The target is the flagellar protein FliT from Pseudomonas.

Target sequence: MPSAAETCDHVLRLRALYDALADVLMREDWPALADVDRDIASYLSSADACPRDARHAEARLRLQVLHSQARQRCEAECERLRSRLRDYLERAEGRSAYQQSQLWGEGV

Starting nanobody, numbered sequentially along the chain and not by an antibody scheme: QLQLVESGGGLVQAGGSMRLSCAASGSISNYFRGWHRQAPGKQRELVAAIRGGVNGYDDSVKGRFTISRDNTKNTVYLQMNSLKVEDTAVYYCARYPEYEPGPDYWGQGTQVTVSS

Predicted starting complex, target first:
């Protein structure tokens, strides 16, 4: 079993990552999310991330869930941007058809 | 005041299944919701959590437990399969404040006992 001091250090590290992620999400600072995501992935792939007791395991699980939600929100933002681009292109195509119609529609 | 009420606990044979429910007196759709458990003489531990459309599990229950929600009923579920004697505990549901790392509301708990 790891010592209480070792467990506290890991919990504090996970808390710092959680707080950084929560701050990015609250501010909707999507460019900053990439840096926080990298830090979380690096930590979680390390041996230090292996939970040793209930406090460590809880902190890790809370971070994992918030991290998954951050990815989901980022994916949703990307989809919103793709949808807006699609709508813009469709309206541009419609404006072109409308402009052609205006050139001829006065005679029709 | 938000109230959380657990139900569905009881006695089950090892290898069996059980579903717990956590009904909330108000909307909890945008909050972290978690299932914790506490066995006699042990620390309370978070075993499953959900927020939005994402969830996560402690390694000790991954692949056996499933957390889910029904936001129209303000209810969170814990489906427990392949139960083991070591899953015996009082199970509590909890809600976390937005972006806070700890719960602000707890249920009173429901006993789950797994016999061999």
């Amino acid at each position: 079993m790891p010592s209480a001091a070792e467990t506290c250090d890991h919990v504090l590290r996970l808390r710092a990552l959680y707080d950084a992620l929560a701050d990015v999400l609250m501010r909707e600072d999507w460019p900053a999310l990439a840096d926080v995501d990298r830090d979380i992935a690096s930590y979680l792939s390390s041996a230090d991330a292996c939970p040793r007791d209930a406090r460590h395991a809880e902190a890790r699980l809370r971070l994992q869930v918030l991290h998954s939600q951050a990815r989901q929100r980022c994916e949703a933002e990307c989809e919103r941007l793709r949808s807006r681009l699609r709508d813009y292109l469709e309206r541009a195509e419609g404006r072109s058809a409308y402009q052609q119609s205006q050139l001829w529609g006065e005679g029709v | 005041q938000l109230q959380l009420v657990e139900s569905g606990g009881g006695l089950v044979q090892a290898g069996g299944s059980m579903r717990l429910s956590c009904a909330a007196s108000g909307s909890i759709s945008n909050y972290f919701r978690g299932w914790h458990r506490q066995a006699p003489g042990k620390q309370r531990e978070l075993v499953a959590a959900i927020r939005g459309g994402v969830n996560g599990y402690d390694d000790s229950v991954k692949g056996r437990f499933t957390i889910s929600r029904d936001n129209t009923k303000n209810t969170v579920y814990l489906q427990m399969n392949s139960l083991k004697v070591e899953d015996t505990a009082v199970y509590y549901c909890a809600r976390y404040p937005e972006y806070e790392p700890g719960p602000d509301y707890w249920g009173q708990g429901t006993q789950v006992t797994v016999s061999s």

All structures and binding effects described here are computed, and none has been measured.

## Variant 1: Tyr96 to Leu

Binder Tyr96, in the CDR3 loop, rests against target Arg62 in the starting design. Replacing it with Leu is predicted to be very harmful, and the starting design remains the current lead. The variant cannot be placed on FliT with confidence, so its contacts are unknown. An aromatic ring offers arginine a flat, electron-rich face, which leucine probably cannot replace.

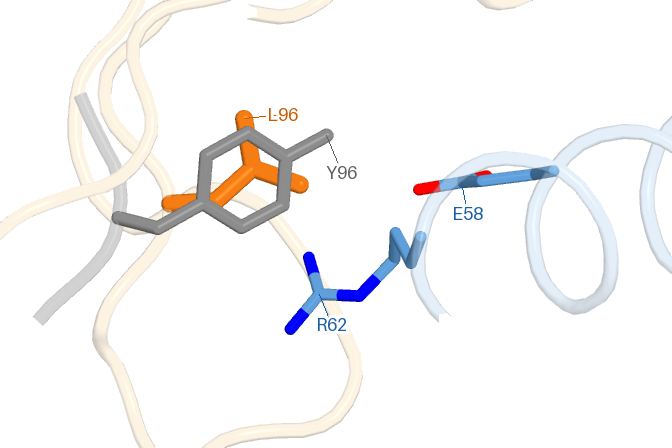
Tyr96 to Leu, with the old side chain in gray, the new one in orange, and target Glu58 and Arg62 in blue. Each close-up shows one of several predicted models, with close polar atoms joined by dashes; the description keeps to bonds found in a majority of the models.

## Variant 2: Val54 to Asp

In CDR2, the substitution Val54 to Asp puts a charge on a residue that touches target Ser68, Gln69 and Gln72. It is predicted to be harmless but of no benefit, and it is not kept. Asp54 forms a hydrogen bond to Ser68 and stays against Gln69 but leaves Gln72, while binder Glu100 gains a backbone hydrogen bond to target Arg62. The new bonds may only repay the cost of drawing a carboxylate partly out of water.

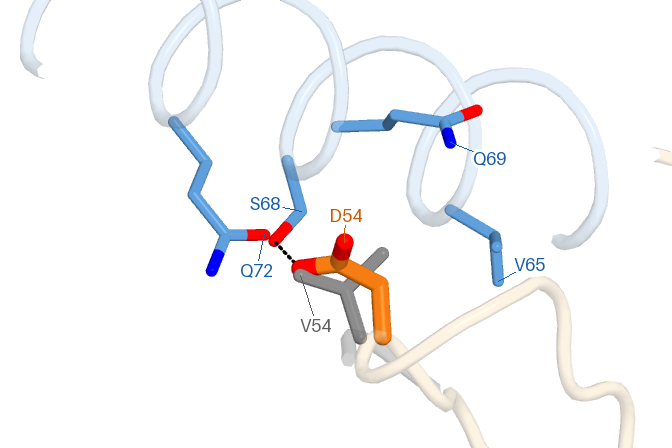
Val54 to Asp, beside target Val65, Ser68, Gln69 and Gln72.

## Variant 3: Phe32 to Trp

Phe32 to Trp enlarges the CDR1 ring that lies against target Val65. The predicted effect is severely harmful, so Phe32 stays. No reliable arrangement of the complex emerges. The fused rings of tryptophan may be too large for the space beside the target helix, though there are no contacts to confirm this.

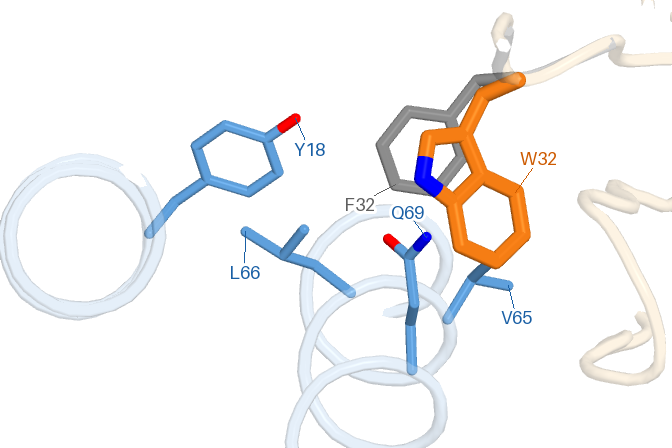
Phe32 to Trp, laid onto the earlier design's pose, with target Tyr18, Val65, Leu66 and Gln69.

## Variant 4: Asn55 to Thr

Binder Asn55, in CDR2, only grazes target Val65. Changing it to Thr is predicted to be helpful, and this variant becomes the current lead. Thr55 is just as peripheral, although binder Glu100 gains a backbone hydrogen bond to target Arg62. That bond also appears with Val54 to Asp, which brings no benefit, so the contacts do not explain the gain. The branched threonine might steady the loop.

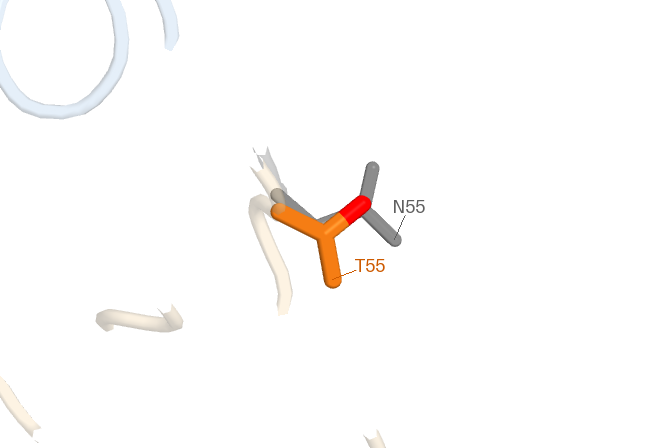
Asn55 to Thr, with no target residue close enough to be drawn.

## Variant 5: Val54 to Ala

Val54 to Ala removes two methyl groups from a CDR2 side chain that meets target Ser68 and Gln69 in the current lead. The prediction is that this helps, and Ala54 is carried forward with Thr55. Alanine reaches the same target residues as valine. The extra hydrophobic bulk therefore seems unnecessary, and a lone methyl group may sit more comfortably on this polar stretch of helix.

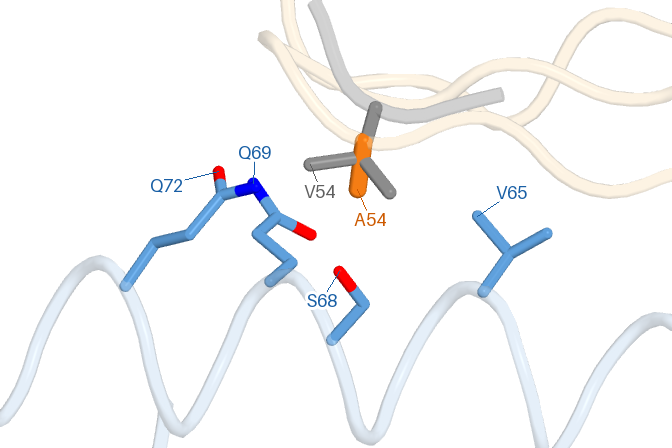
Val54 to Ala, facing target Val65, Ser68, Gln69 and Gln72.

## Variant 6: Tyr96 to Trp

In the current lead, binder Tyr96 forms a hydrogen bond to target Glu58 as well as leaning on Arg62. Substituting Trp is predicted to be strongly harmful, and the variant is dropped. Trp96 still meets Arg62 but makes no bond to Glu58. In CDR2, binder Arg51 also loses its contact with target Leu66 and its hydrogen bond to Gln69. Together with the Leu result, this suggests that the site depends on the particular shape and hydroxyl of tyrosine.

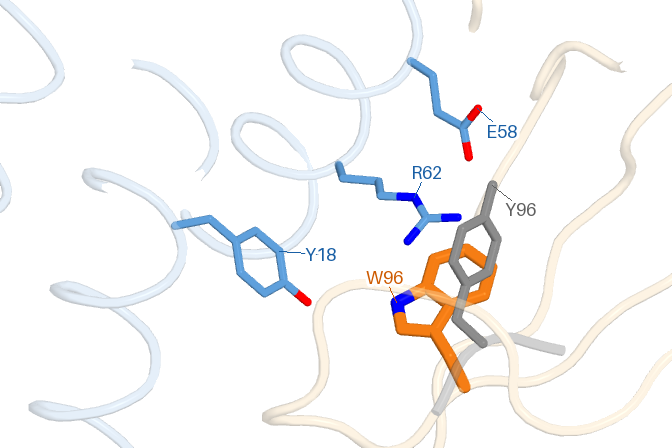
Tyr96 to Trp, with target Tyr18, Glu58 and Arg62.

## Variant 7: Phe32 to Tyr

Phe32 to Tyr adds a hydroxyl to the CDR1 ring, which now touches target Arg62 and Val65. This is predicted to be harmful and is not adopted. Tyr32 trades those packing contacts for hydrogen bonds to target Tyr18 and Arg62. Binder Gly53 and Ala54 gain backbone hydrogen bonds to target Gln72, but binder Tyr96 loses its bond to Glu58. The added polar contacts apparently do not make up for the close fit of phenylalanine and the bond lost nearby.

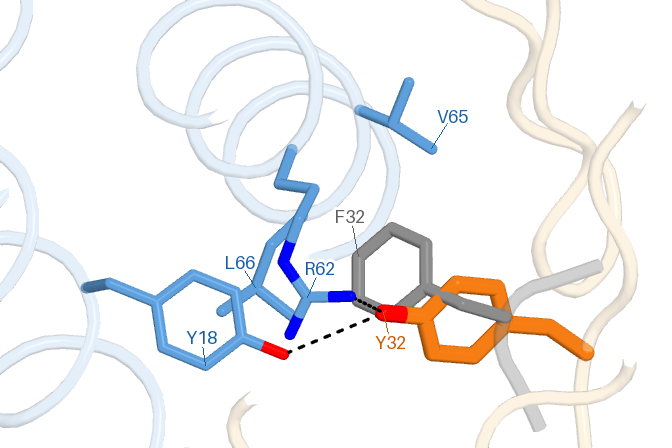
Phe32 to Tyr, among target Tyr18, Arg62, Val65 and Leu66.

## Variant 8: Gly56 to Leu

Binder Gly56, in CDR2, lies just within reach of target Leu61, Gln64 and Val65. Placing Leu here is predicted to do great harm, and the current lead stands. The modelled complex is too uncertain to give contacts. Glycine may allow a close approach to the helix that leucine blocks, or it may support a backbone shape that leucine adopts poorly.

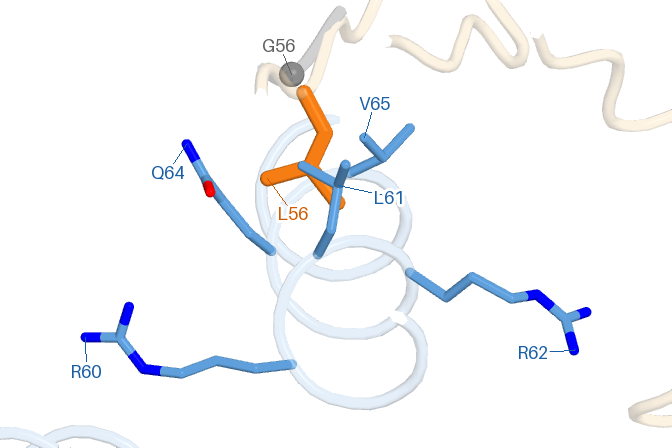
Gly56 to Leu, overlaid on the earlier design's pose, with target Arg60, Leu61, Arg62, Gln64 and Val65.

## Variant 9: Gly53 to Leu

Gly53 to Leu adds a side chain where CDR2 brushes target Gln72. The substitution is predicted to be harmful, so Gly53 is retained. Leu53 makes no firmer contact with Gln72. Elsewhere, binder Tyr99 replaces binder Arg51 against target Leu66, binder Glu100 gains a salt bridge to Arg15, and binder Pro101 loses its backbone hydrogen bond to Arg62. These mixed, indirect changes give no clear cause for the decline.

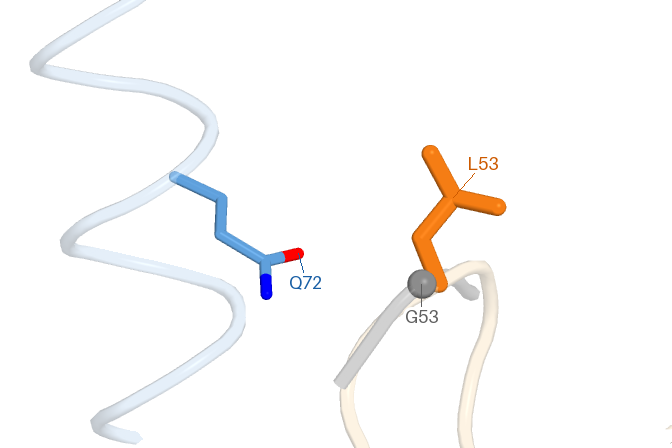
Gly53 to Leu, near target Gln72.

## Variant 10: Glu100 to Phe

Binder Glu100, in CDR3, engages the target through a backbone hydrogen bond to Arg62. Exchanging it for Phe is predicted to be neutral, and the current lead is unchanged. The ring settles against target Arg15, Tyr18 and Ala59, but the backbone bond disappears and binder Tyr99 loses touch with target Ala22. The gains and losses probably cancel.

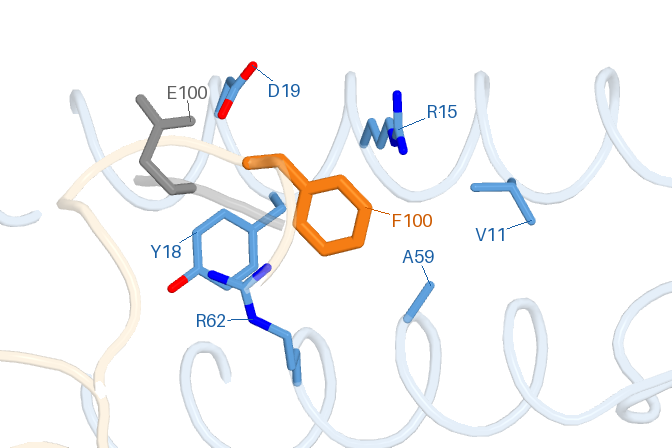
Glu100 to Phe, with target Val11, Arg15, Tyr18, Asp19, Ala59 and Arg62.

## Variant 11: Ile50 to Trp

Ile50 to Trp enlarges a CDR2 residue that has only marginal contact with target Val65. A harmful effect is predicted, and Ile50 stays. Trp50 remains on the fringe of the interface and no other contact changes, so the contacts offer no explanation. The large ring may fit poorly within the nanobody itself.

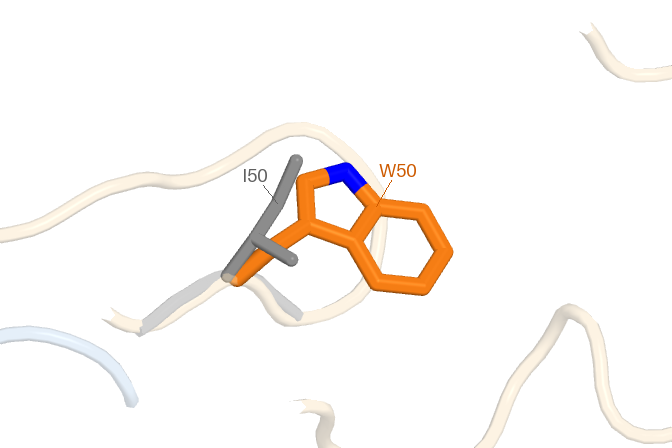
Ile50 to Trp, with no target residue near enough to show.

## Variant 12: Thr55 to Tyr

Binder Thr55 skims target Val65 from CDR2. Its replacement by Tyr is predicted to be harmless, with no advantage, so the current lead keeps Thr55. Tyr55 makes the same faint contact, while target Leu66 switches partners from binder Arg51 to Tyr99. Position 55 seems to have room for a ring but little target surface for it to cover.

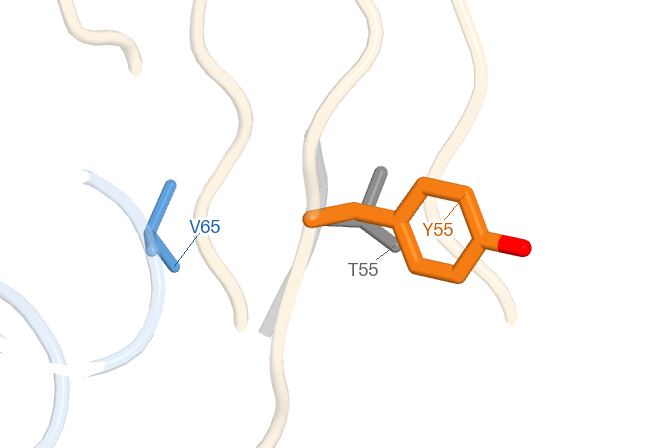
Thr55 to Tyr, next to target Val65.

## Variant 13: Glu100 to Tyr

Glu100 to Tyr puts a phenol ring at the CDR3 position that has a backbone hydrogen bond to target Arg62. This substitution is predicted to be helpful, and it joins Ala54 and Thr55 in the current lead. Tyr100 lies against target Arg15, Tyr18, Asp19 and Arg62 and makes a backbone hydrogen bond to Asp19. Its neighbor Tyr99 gains contacts with target Asp19 and Asp23, although binder residues 100 and 101 lose their backbone bonds to Arg62.

Because Phe is neutral here, a ring alone appears insufficient. The more polar tyrosine may suit these charged surroundings and help seat the loop along the helix that carries Asp19.

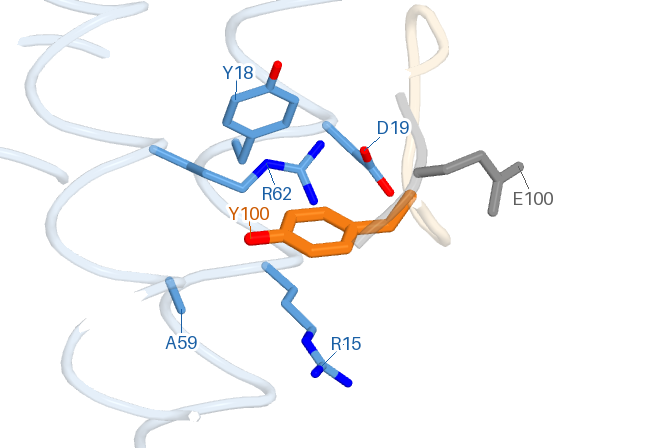
Glu100 to Tyr, with target Arg15, Tyr18, Asp19, Ala59 and Arg62.

## Variant 14: Tyr96 to Lys

Tyr96 to Lys places a flexible, positive side chain where the binder's ring bonds to target Glu58 and rests on Arg62. It is predicted to be highly harmful and is discarded. No dependable binding geometry is found. Lysine could in principle pair with Glu58, but it lacks the ring and may be repelled by Arg62. As with Leu and Trp, it probably cannot satisfy both target residues at once.

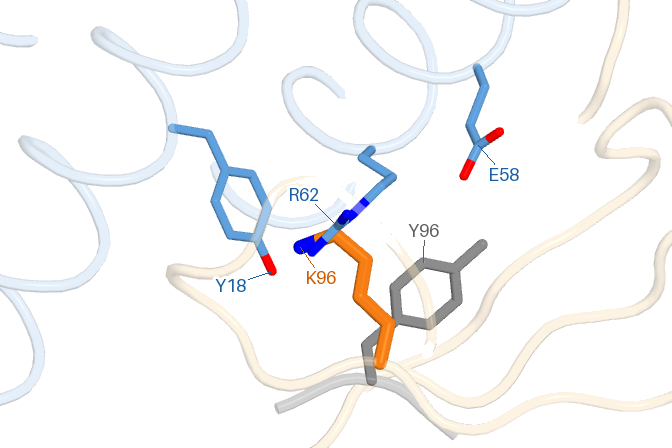
Tyr96 to Lys, placed on the earlier design's pose, with target Tyr18, Glu58 and Arg62.

## Variant 15: Tyr99 to His

Binder Tyr99, in CDR3, spans target Asp19, Ala22, Asp23 and Met26. Changing it to His is predicted to be harmful, so the tyrosine remains. His99 holds no consistent contact with FliT. The smaller, more polar ring likely covers the nonpolar patch of Ala22 and Met26 less well.

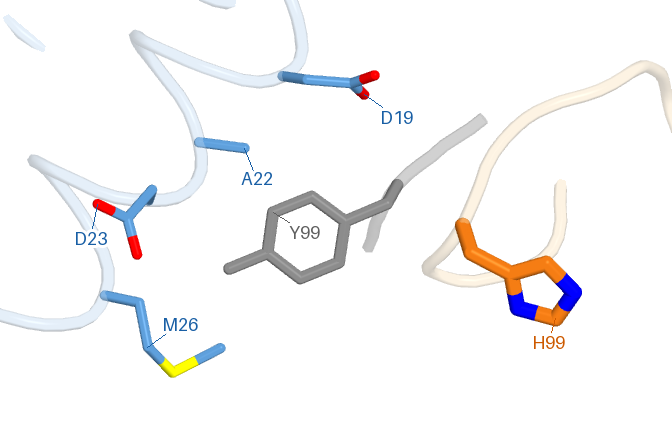
Tyr99 to His, opposite target Asp19, Ala22, Asp23 and Met26.

## Variant 16: Gly53 to Leu alongside Tyr100

Gly53 to Leu is now made in the current lead containing Tyr100, where the CDR2 glycine still only brushes target Gln72. Here it is predicted to be harmless, though it adds nothing and is not kept. Leu53 stays at the edge of Gln72, and the distant rearrangements of variant 9 do not recur. The cost of this substitution thus seems to depend on the rest of the binder, perhaps on how CDR3 is seated.

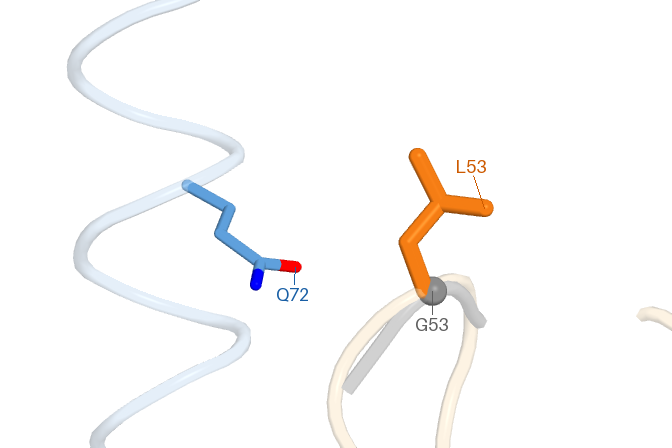
Gly53 to Leu, shown with target Gln72.

## Variant 17: Ala54 to Gly

Ala54 to Gly removes the CDR2 methyl group that touches target Ser68 and Gln69. The removal is predicted to be harmful, and alanine is retained. Gly54 makes only glancing contacts, while binder Gly53, Thr55 and Tyr57 gain backbone hydrogen bonds to target Gln72, Ser68 and Gln64, respectively. In CDR3, Tyr99 leaves target Asp19 and Asp23, and Tyr100 loses its backbone bond to Asp19. Alanine may strike a balance, giving contact and stiffness that glycine lacks without the bulk of Val or the charge of Asp.

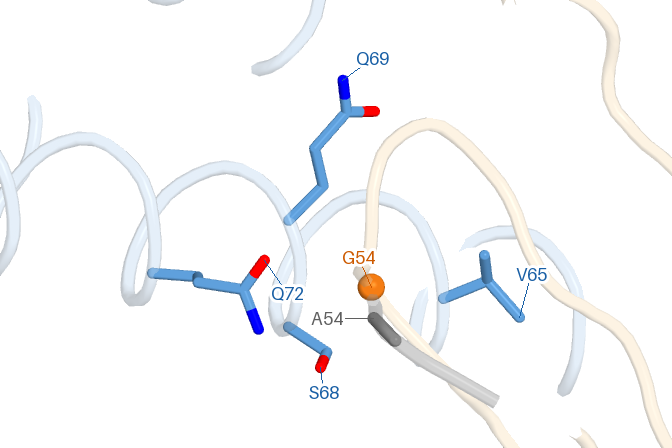
Ala54 to Gly, beside target Val65, Ser68, Gln69 and Gln72.

## Variant 18: Gly102 to Val

Binder Gly102, in CDR3, makes a faint contact with target Arg62. Val at this position is predicted to be harmful, leaving the current lead in place. Val102 has no lasting contact with the target. Binder Tyr99 gains target Leu66 but loses Asp19 and Asp23, and binder Tyr100 gains a backbone hydrogen bond to Arg62 but loses Arg15. The branched side chain may reshape the loop and draw both tyrosines away from their preferred positions.

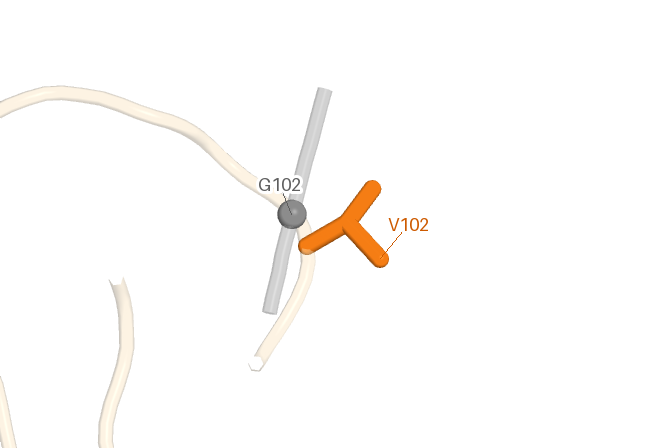
Gly102 to Val, with no target residue within drawing range.

## Variant 19: Phe32 to Asp

Phe32 to Asp swaps the CDR1 ring on target Arg62 and Val65 for a short acidic side chain. The change is predicted to be harmful and is not carried forward. Asp32 forms no stable target contact, even with the oppositely charged Arg62. Binder Tyr99 loses target Asp19 and Asp23, and binder Tyr100 loses its backbone bond to Asp19. With the Trp and Tyr results, this points to a preference for a nonpolar ring of moderate size.

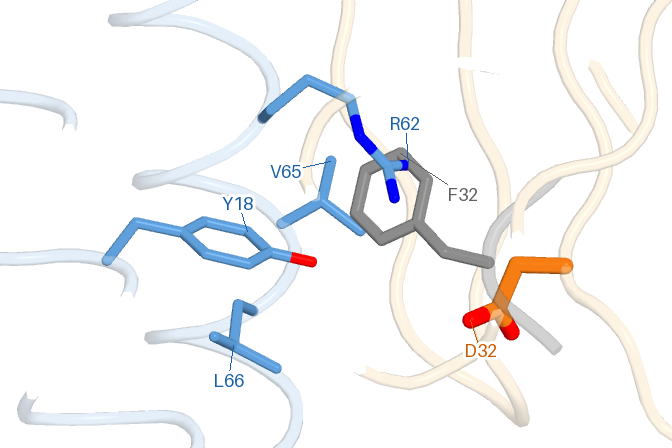
Phe32 to Asp, with target Tyr18, Arg62, Val65 and Leu66.

## The best design

Variant 13 ranks highest in the series. It combines Val54 to Ala, Asn55 to Thr and Glu100 to Tyr, and it is predicted to be far better than the starting design. Confidence in its modelled interface is moderate.

Final sequence: QLQLVESGGGLVQAGGSMRLSCAASGSISNYFRGWHRQAPGKQRELVAAIRGGATGYDDSVKGRFTISRDNTKNTVYLQMNSLKVEDTAVYYCARYPEYYPGPDYWGQGTQVTVSS

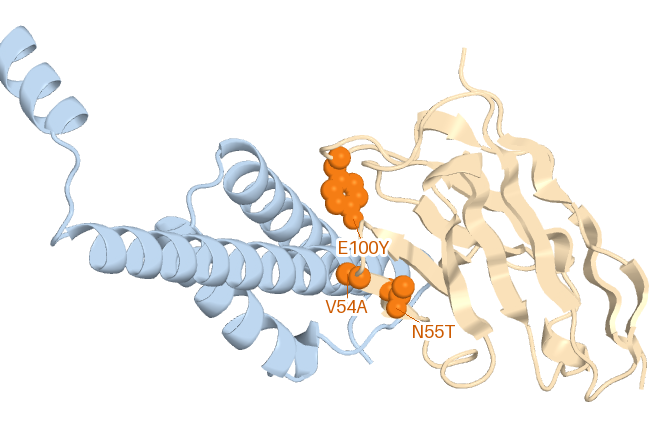
The final complex, with FliT in pale blue, the nanobody in pale orange and the side chains that differ from the start as orange spheres.

## What FliT wants from a binder

The predictions favor aromatic side chains laid across two helical stretches of the target, Arg15 to Met26 and Ala54 to Gln72. Binder Phe32, Tyr96 and Tyr100 all meet target Arg62. Position 32 does best with a plain phenyl ring that also covers Val65, and position 96 with a tyrosine that bonds to Glu58. Tyrosines at 99 and 100 together cover the helix around target Asp19, and they outperform His and Phe, respectively.

In CDR2, the predictions favor a small alanine at 54 against target Ser68 and Gln69, and Thr at 55, where Tyr does about as well. Binder Arg51 touches target Leu66 and bonds to Gln69. Binder Glu98 meets target Met26, framework Gln43 meets target Ala54, and framework Leu46 meets Glu58 and Leu61. These four binder positions are not varied, so their preferences are unknown.

The changes most strongly disfavored are replacing binder Tyr96, enlarging Phe32 to Trp and filling Gly56 with Leu. Polar groups at 32, added bulk at 50 or 102 and glycine at 54 are also predicted to hurt, and Leu at 53 is neutral at best. Extra hydrogen bonds alone are a poor guide, since several variants gain them and still fall behind. The predictions favor additions that leave Phe32 and the CDR3 tyrosines seated on the target.